Designing a minibinder against MutT4

The target is the bacterial mutator protein MutT4. The site considered here combines strand, loop and helix residues, with aromatic and aliphatic side chains set among charged ones, many of them arginines. Every structure and outcome below comes from computation, and none from measurement.

Target sequence: MTRTHSDSDEFSAGGVVVRHFRGRPFICAVEPRAGVLALPKGHVEPGETPLEAAVREVREETGLTVEPLEEIGDTRYWYTRGGRKVSKRVVFFLCRYRSGALRDYDRSEVLGAQWLPLDEAPERLSYPGERKIAARARELVARQWPQEPCGR

Starting binder, 66 residues: QRRYSYDDIERRLKEERAKGWLSDREFDKAMAYLRNRAAANGIDPDEFSNRDLYKLFAFMMELEDQ

The two are predicted to dock like this:
């Protein structure tokens, strides 16, 4: 996919950040507000590709440095703002964890951040579109890294 | 549902420590975490679940990141 996104009013990008620990895959989830568990994401800024935005938003919200690997897919919805319908699209990238600690998440952006088992994400994330993204991420991870040993 | 015993988890973590993948301090804290979790939640130490193991791993990832 290119950086062209003229088919929506608002365009955001985010990441499914994968970290393997003791041979098991985890992803980074954030709590943008009380009772909500979501993937890190935010608006694509002028002059920025969606991939660049995903990496930046992950770092801003979670403190993590990541390597983007591939686009997973997108989710689309409408919402009302000031009496108008606004279309929104969020594209998500599969990202490999490189460094950073979740205890350093940005408390002005989100209420919390955690490593969530990838196997649980499709049932635990709050938004239906993000549940589907997590399920696709699980399939991609299983195919590309089916039994990776605990690495360093 | 698969179950894991304290002794099996301890044995595996000892192997990782022997390979240099886990420090003595990290090992001690991981095993203390399991004991404290079992006591706080009334878990039989021979019957840890997959969820208990994932909680242990999340705790260990935070230790490693310190």
């Amino acid at each position: 996919m290119t950086r062209t996104h003229s088919d929506s009013d608002e365009f955001s990008a985010g990441g499914v950040v994968v970290r393997h620990f003791r041979g098991r895959p985890f992803i980074c989830a954030v709590e943008p507000r009380a009772g909500v568990l979501a993937l890190p994401k935010g608006h694509v800024e002028p002059g920025e590709t969606p991939l660049e935005a995903a990496v930046r938003e992950v770092r801003e919200e979670t403190g993590l440095t990541v390597e983007p690997l591939e686009e997973i897919g997108d989710t689309r919805y409408w919402y009302t703002r000031g009496g108008r319908k606004v279309s929104k699209r969020v594209v998500f990238f599969l990202c490999r964890y490189r460094s950073g600690a979740l205890r350093d998440y940005d408390r002005s952006e989100v209420l919390g951040a955690q490593w969530l088992p990838l196997d649980e994400a499709p049932e635990r994330l709050s938004y239906p579109g993000e549940r589907k993204i997590a399920a696709r991420a699980r399939e991609l991870v299983a195919r590309q890294w089916p039994q990776e040993p605990c690495g360093r | 549902q698969r179950r894991y015993s304290y002794d099996d988890i301890e044995r595996r973590l000892k192997e990782e420590r022997a390979k240099g993948w886990l420090s003595d301090r990290e090992f001690d804290k991981a095993m203390a975490y399991l004991r404290n979790r079992a006591a706080a939640n009334g878990i039989d130490p021979d019957e840890f679940s997959n969820r208990d193991l994932y909680k242990l791993f999340a705790f260990m990832m935070e230790l490693e990141d310190q």

The starting design, which serves as the first lead, meets the target mainly through its third helix. Binder Tyr54, Phe57, Met60, Met61 and Glu64 cover a patch that includes target Phe21, Phe26, Trp115 and Pro117. Salt bridges join binder Glu16, Arg51 and Asp65 to target Arg22, Glu120 and Arg19, respectively. Each design is made by editing the current lead and is compared with it.

1. The predicted effect of changing methionine 60 to glutamine is a reduction in binding. In the current lead, Met60 of the third helix rests against target Phe21. The variant cannot be placed reliably, so its contacts are unknown, but a polar amide is plausibly a poorer partner for that ring than methionine's thioether.

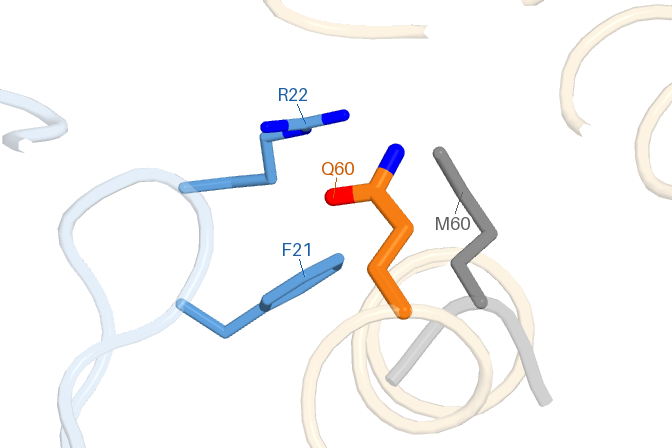
Methionine 60 (gray) to glutamine (orange), overlaid on the earlier pose, with target Phe21 and Arg22 in blue. Each close-up shows one of several predicted models, with close polar atoms joined by dashes; the description keeps to bonds found in a majority of the models.

2. This design changes glutamate 16 to tryptophan, tryptophan 21 to isoleucine, tyrosine 54 to aspartate and aspartate 65 to tyrosine, and is predicted to perform worse than the current lead. The edits remove the acids paired with target Arg22 and Arg19, the ring against target Arg152, and the ring against target Arg24, Phe26 and Pro117. No dependable pose emerges, and the loss cannot be assigned to any one edit.

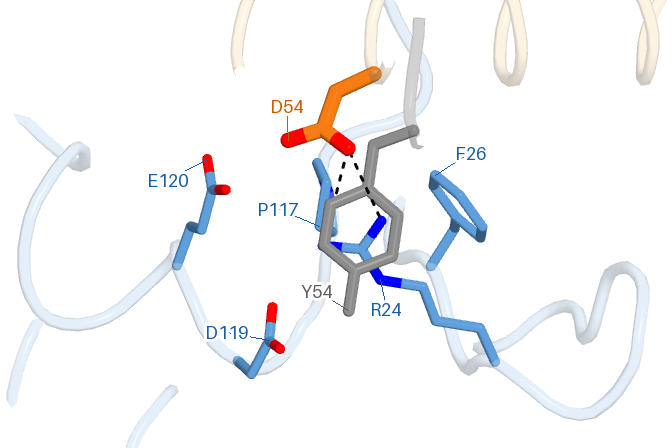
Tyrosine 54 to aspartate, with target Arg24, Phe26, Pro117, Asp119 and Glu120.

3. For glutamate 16 to tyrosine, the computed binding verdict is unfavorable. Glu16, on the binder's first helix, forms a salt bridge with target Arg22. The variant's position is uncertain, but a neutral phenol cannot supply that charge pairing, which may account for the decline.

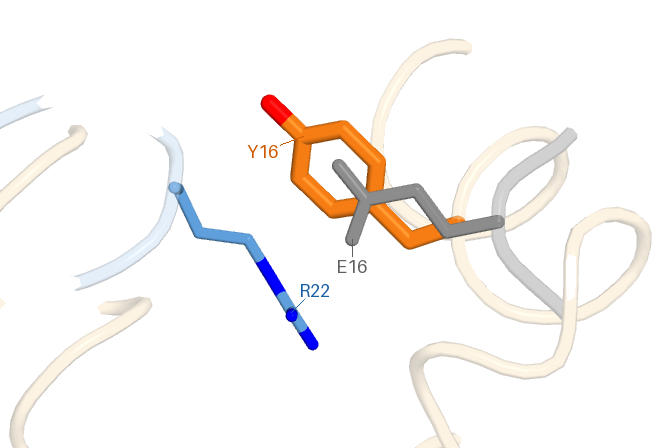
Glutamate 16 to tyrosine, overlaid on the earlier pose, with target Arg22.

4. The binder is altered by changing phenylalanine 57 to leucine, and its predicted grip stays about as it was. Phe57 lies against target Phe21, Arg22, Arg24 and Phe26. A smaller hydrophobic side chain may serve here too, although without a trustworthy pose that remains a guess. The current lead keeps phenylalanine.

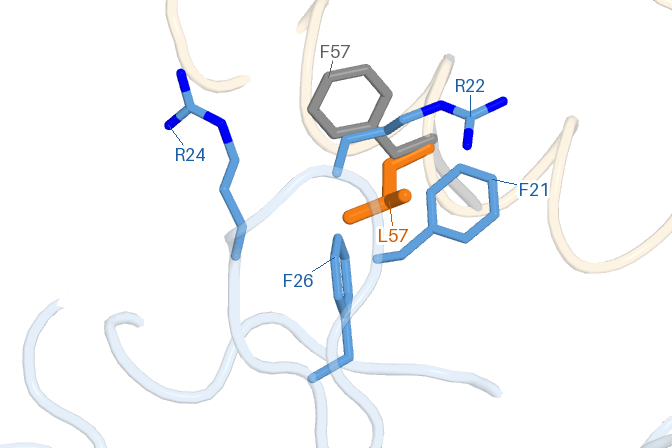
Phenylalanine 57 to leucine, overlaid on the earlier pose, with target Phe21, Arg22, Arg24 and Phe26.

5. If methionine 60 to glutamate is tested, it is expected to come out behind the current lead. A carboxylate replaces the nonpolar side chain that meets target Phe21, and the modelled complex is too uncertain to read. Glutamine and glutamate both lose ground, which suggests that the trouble is lost hydrophobic contact more than charge.

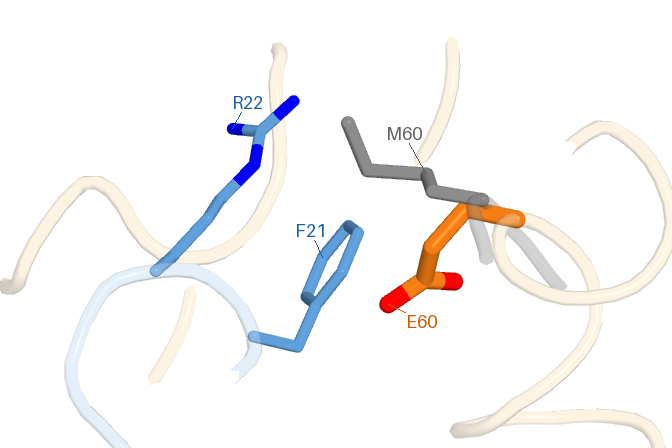
Methionine 60 to glutamate, with target Phe21 and Arg22.

6. Judged against the current lead, the predicted effect of tryptophan 21 to aspartate is neutral. Trp21, in a binder loop, leans on Arg152 at the end of the target chain, whereas Asp21 only grazes target Arg22. Tolerance of so different a residue suggests that the original contact contributes little. The edit is not kept.

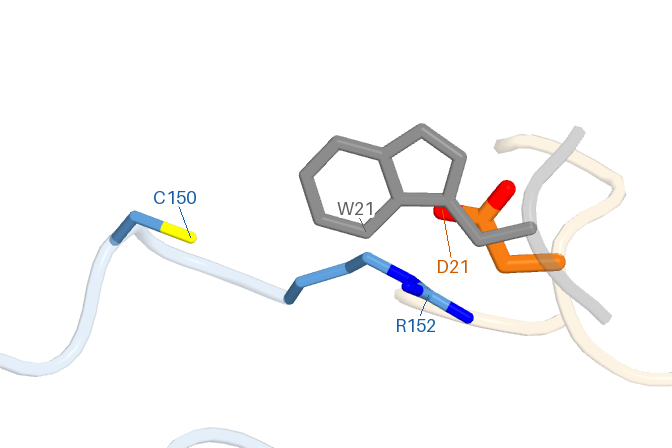
Tryptophan 21 to aspartate, with target Cys150 and Arg152.

7. The alanine 58 to threonine variant is predicted to perform far better, and it becomes the current lead. Ala58, on the third helix, scarcely reaches target Trp115. Thr58 fits against that residue and hydrogen bonds to its backbone. Threonine offers both a methyl group and a hydroxyl, which probably suits a strand presenting nonpolar surface beside an available backbone group. The pose also shifts. Binder Arg51 trades its salt bridge with target Glu120 for one with Glu31 and leaves the like charge of target Arg124. Binder Tyr54 leaves target Phe26, meets Gln114 and hydrogen bonds to Glu120. Some of the gain may come from this rearrangement.

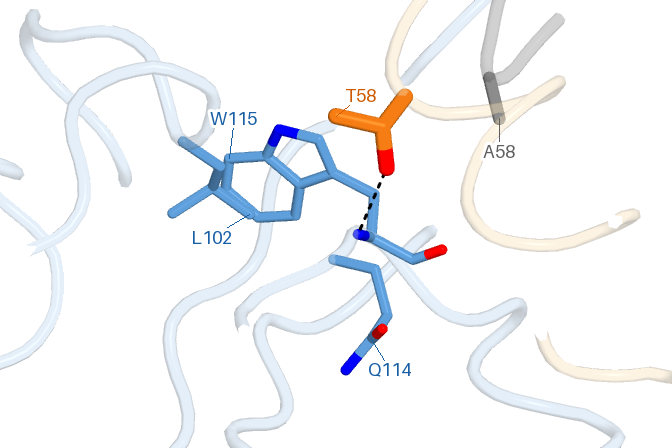
Alanine 58 to threonine, with target Leu102, Gln114 and Trp115.

8. For glutamate 62 to tryptophan, the modelled verdict is unfavorable. In the current lead, Glu62 sits against target Ala101 and Leu102, hydrogen bonds to Trp115 and the backbone of Leu102 and Arg103, and forms a salt bridge with Arg103. Trp62 makes no lasting contact, probably because a bulky, neutral indole cannot replace the acid's polar network. The binder also moves, so that its Arg51 loses target Glu31 and again approaches Arg124.

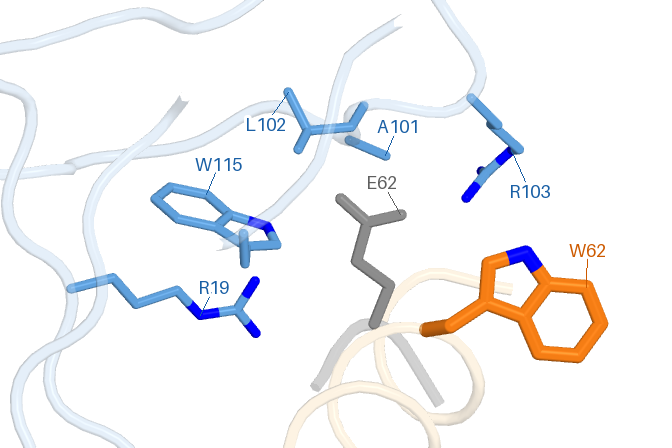
Glutamate 62 to tryptophan, with target Ala101, Leu102, Arg103 and Trp115.

9. Changing tyrosine 54 to glutamate loosens the binder's predicted grip. Tyr54 lies across target Gln114, Leu116 and Pro117 and hydrogen bonds to Glu120 and Arg124. Glu54 still touches target Leu116, hydrogen bonds to Gln114 and gains a salt bridge with Arg124. The new charge pair apparently cannot make up for the ring's broad contact and the bond to Glu120.

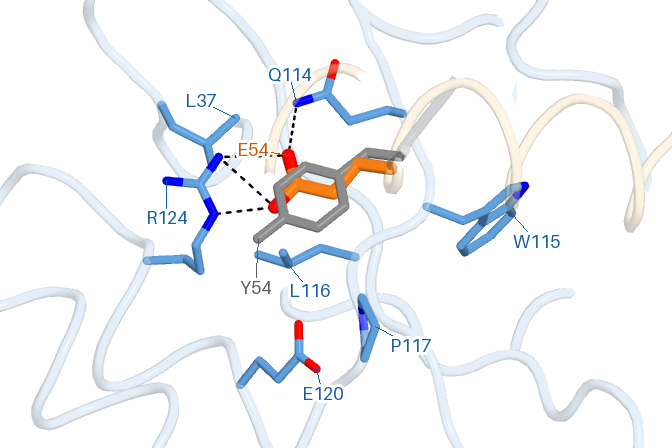
Tyrosine 54 to glutamate, with target Gln114, Leu116, Pro117, Glu120 and Arg124.

10. A design combining isoleucine 9 to valine, leucine 22 to methionine, asparagine 50 to arginine and arginine 51 to asparagine is expected to come out behind the current lead. Binder position 9 has no stable target contact either way, and position 22 only brushes target Arg22. Arg50 gains a salt bridge with target Glu120 while lying against the like-charged Arg124, and Asn51 gives up the bridge to target Glu31. That loss could matter, but the edits are not separated here.

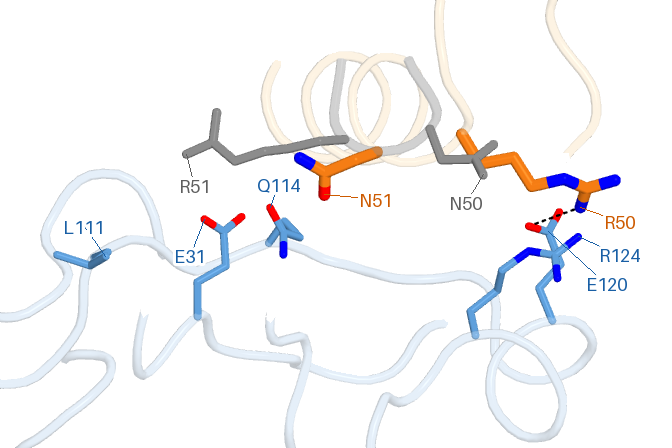
Asparagine 50 to arginine and arginine 51 to asparagine, with target Glu31, Gln114, Glu120 and Arg124.

11. The predicted effect of asparagine 50 to arginine alone is an improvement, and this design becomes the current lead. Asn50 hardly reaches target Arg124. Arg50 lies along it and pairs with target Glu120, which seems to outweigh the nearby positive charges of target Arg24 and Arg124. Binder Arg51 exchanges its bridge to target Glu31 for a hydrogen bond to the backbone of Gly35. The setback in design 10 therefore appears to involve its other edits, singly or in combination.

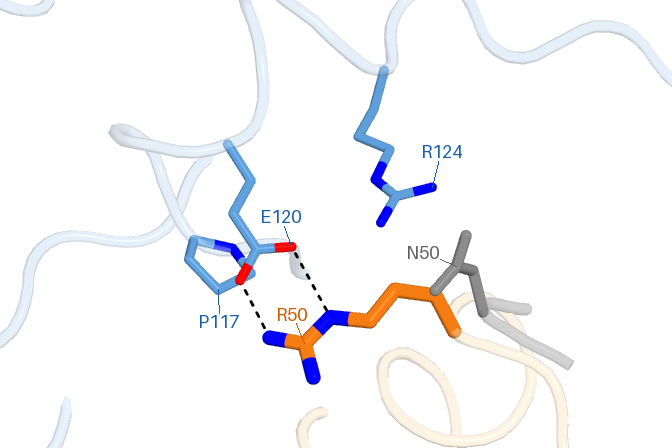
Asparagine 50 to arginine, with target Pro117, Glu120 and Arg124.

12. The glutamine 1 to aspartate variant is predicted to perform on par with the current lead and is not kept. Gln1, at the tip of the binder chain, just skims target Arg124, and Asp1 holds no contact. An opposite charge seems to offer little when it does not settle beside a partner.

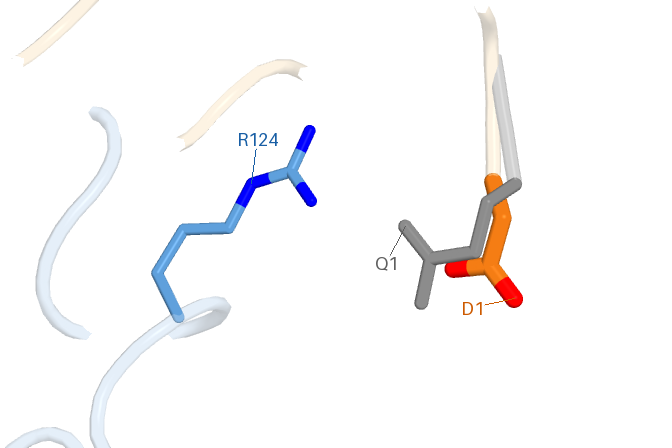
Glutamine 1 to aspartate, with target Arg124.

13. For glutamine 1 to glutamate, tryptophan 21 to glutamate, methionine 61 to phenylalanine and glutamate 62 to aspartate together, the computed verdict is strongly unfavorable. In the current lead, Gln1 is peripheral, Trp21 has a backbone hydrogen bond with target Arg22, Met61 nestles among target Arg19, Phe21, Phe26 and Trp115, and Glu62 holds the target loop at Arg103. A rigid ring at 61 and a shorter acid at 62 are reasonable suspects, but the variant has no reliable pose and neither edit is isolated.

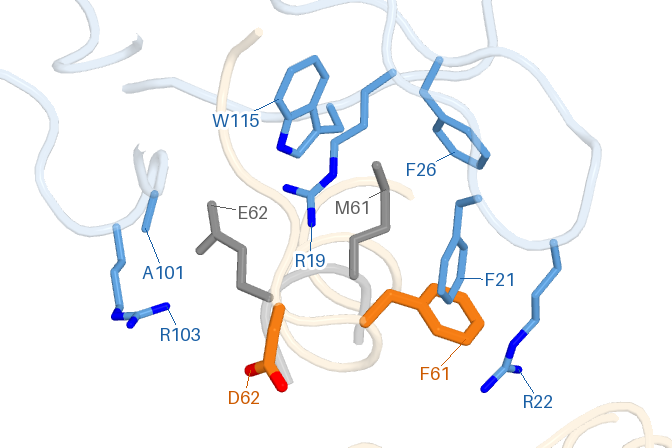
Methionine 61 to phenylalanine and glutamate 62 to aspartate, overlaid on the earlier pose, with target Phe21, Phe26, Arg103 and Trp115.

14. Changing arginine 50 to leucine greatly loosens the predicted grip. Leu50 still rests on target Arg124 and removes the like-charge proximity, but it cannot pair with target Glu120. Binder Tyr54 also loses its hydrogen bond to target Arg124, and binder Arg51 returns from target Gly35 to Glu31. Since arginine outperforms both asparagine and leucine, its salt bridge is the likely advantage.

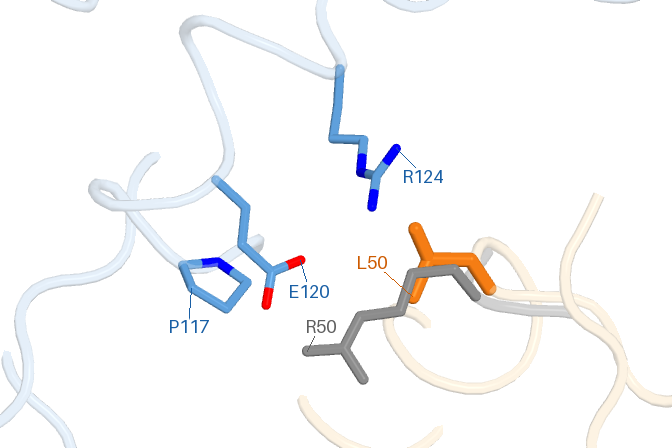
Arginine 50 to leucine, with target Pro117, Glu120 and Arg124.

15. If methionine 61 to tyrosine is tested, it is expected to come out far behind the current lead. Met61 fits among target Arg19, Phe21, Phe26 and Trp115 and has a backbone hydrogen bond with Arg19. The variant yields no credible placement. A flexible thioether may adapt to this aromatic cluster in a way that a larger, rigid phenol cannot.

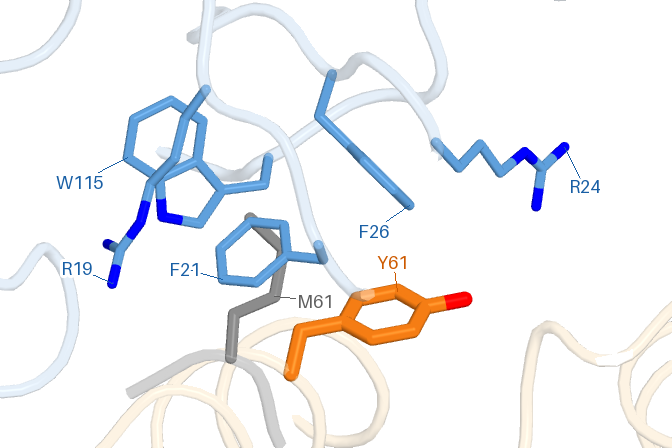
Methionine 61 to tyrosine, with target Arg19, Phe21, Phe26 and Trp115.

16. The predicted effect of lysine 55 to arginine is a reduction in binding. Lys55, on the third helix, forms a salt bridge with target Glu31 and hydrogen bonds to Gln114 and the backbone of Ala113. Arg55 keeps the bridge and still touches Gln114, but both hydrogen bonds disappear. Binder Arg51 gains a bridge to target Glu31 without rescuing the design. Lysine's compact ammonium group may fit here better than a broad guanidinium.

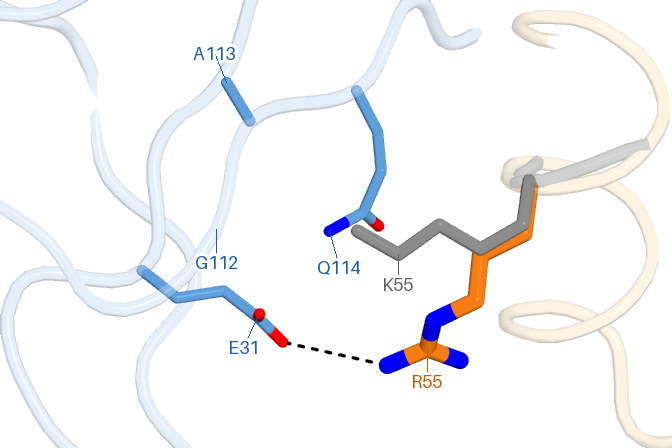
Lysine 55 to arginine, with target Glu31, Gly112, Ala113 and Gln114.

17. The glutamate 62 to isoleucine variant is predicted to perform far worse than the current lead. Its pose is unresolved, but an isoleucine side chain can neither pair with target Arg103 nor hydrogen bond to the backbone of Leu102 and Arg103. Together with the tryptophan result, this suggests that the target loop needs glutamate's polar chemistry more than nonpolar bulk.

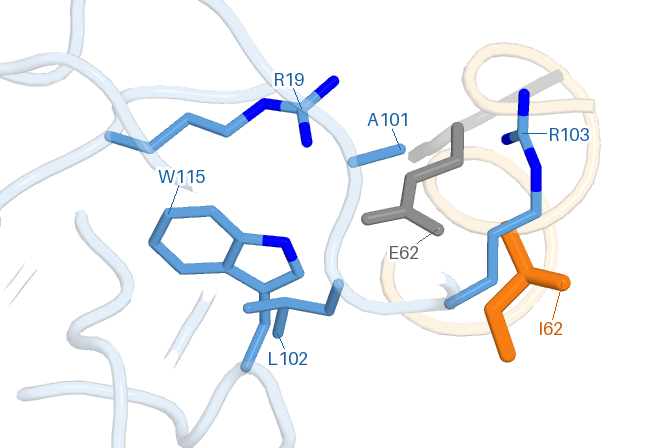
Glutamate 62 to isoleucine, with target Ala101, Leu102, Arg103 and Trp115.

18. For glutamine 1 to aspartate, arginine 12 to threonine, arginine 37 to tyrosine and glutamate 64 to alanine, the computed verdict is favorable, and all four pass into the current lead. Ala64 settles against target Phe21, which Glu64 only grazes, and a methyl group plausibly suits that ring better than a carboxylate. Binder Asp1, Thr12 on the first helix and Tyr37 on the second make no persistent target contact, while Lys55 loses its bond to the backbone of target Ala113. Asp1 is neutral alone and the other edits are not isolated, so the contacts leave the source of the gain unsettled.

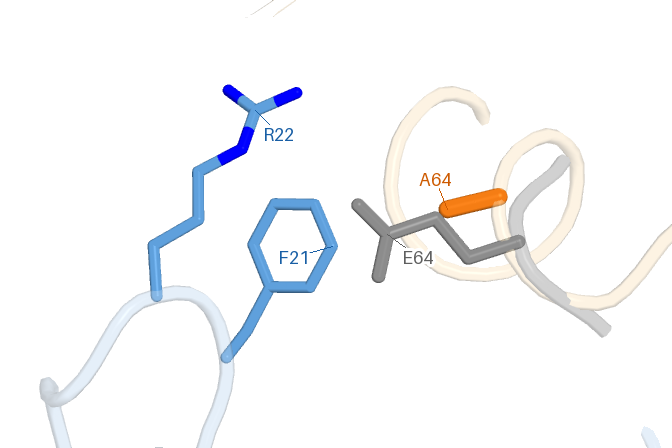
Glutamate 64 to alanine, with target Phe21 and Arg22.

19. Changing leucine 22 to methionine leaves the predicted grip about as it was, and the edit is not kept. Either side chain in this binder loop makes only glancing contact with target Arg22, so there is probably little to gain or lose.

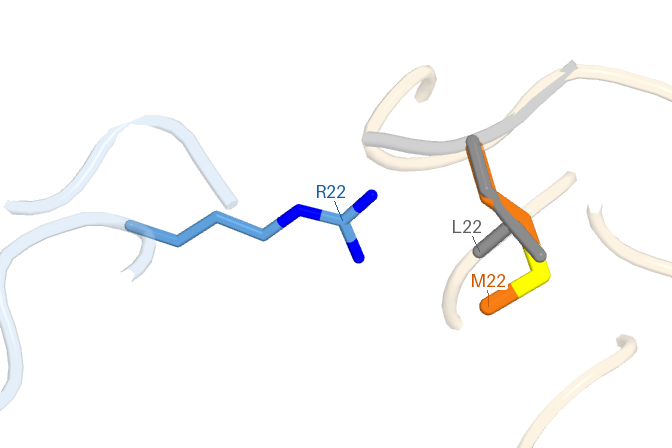
Leucine 22 to methionine, with target Arg22.

The best design overall is design 18, which has a confidently modelled interface and is predicted to bind far better than the start. It carries Thr58 from design 7, Arg50 from design 11, and its own Asp1, Thr12, Tyr37 and Ala64.

Final binder sequence: DRRYSYDDIERTLKEERAKGWLSDREFDKAMAYLRNYAAANGIDPDEFSRRDLYKLFTFMMELADQ

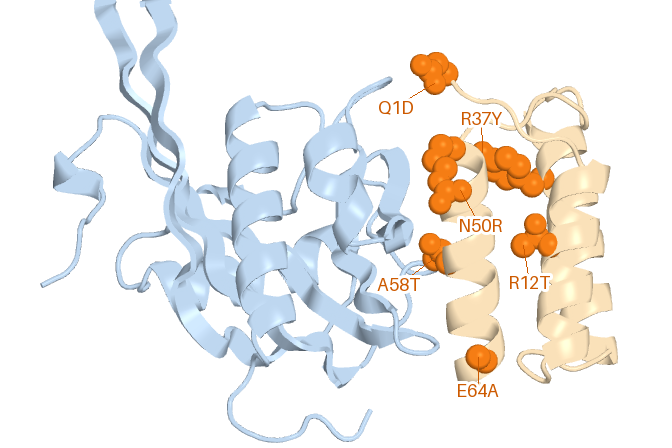
The final complex, with the target in pale blue, the binder in pale orange and side chains that differ from the start as orange spheres.

Against this target, the predictions favor a helix that combines nonpolar contact with well-placed polar groups. At its center they favor threonine at binder position 58, reaching the backbone of target Trp115, and flexible methionine at 61 among the target's aromatic rings. They also favor tyrosine at 54 across target Gln114, Leu116 and Pro117. The preferred charges are arginine at 50 for target Glu120, lysine at 55 for target Glu31 and Gln114, and glutamate at 62 for target Arg103 and the adjoining backbone.

Support is thinner for the binder's acids at 16 and 65, facing target Arg22 and Arg19, for arginine at 51, and for alanine at 64 beside target Phe21. Binder positions 1 and 22 tolerate the single edits tried, as do 21 and 57 in the starting design. The predictions disfavor tyrosine at 61, hydrophobic replacements at 50 and 62, glutamate at 54, arginine at 55 and, in the starting design, tyrosine at 16 or polar replacements at 60.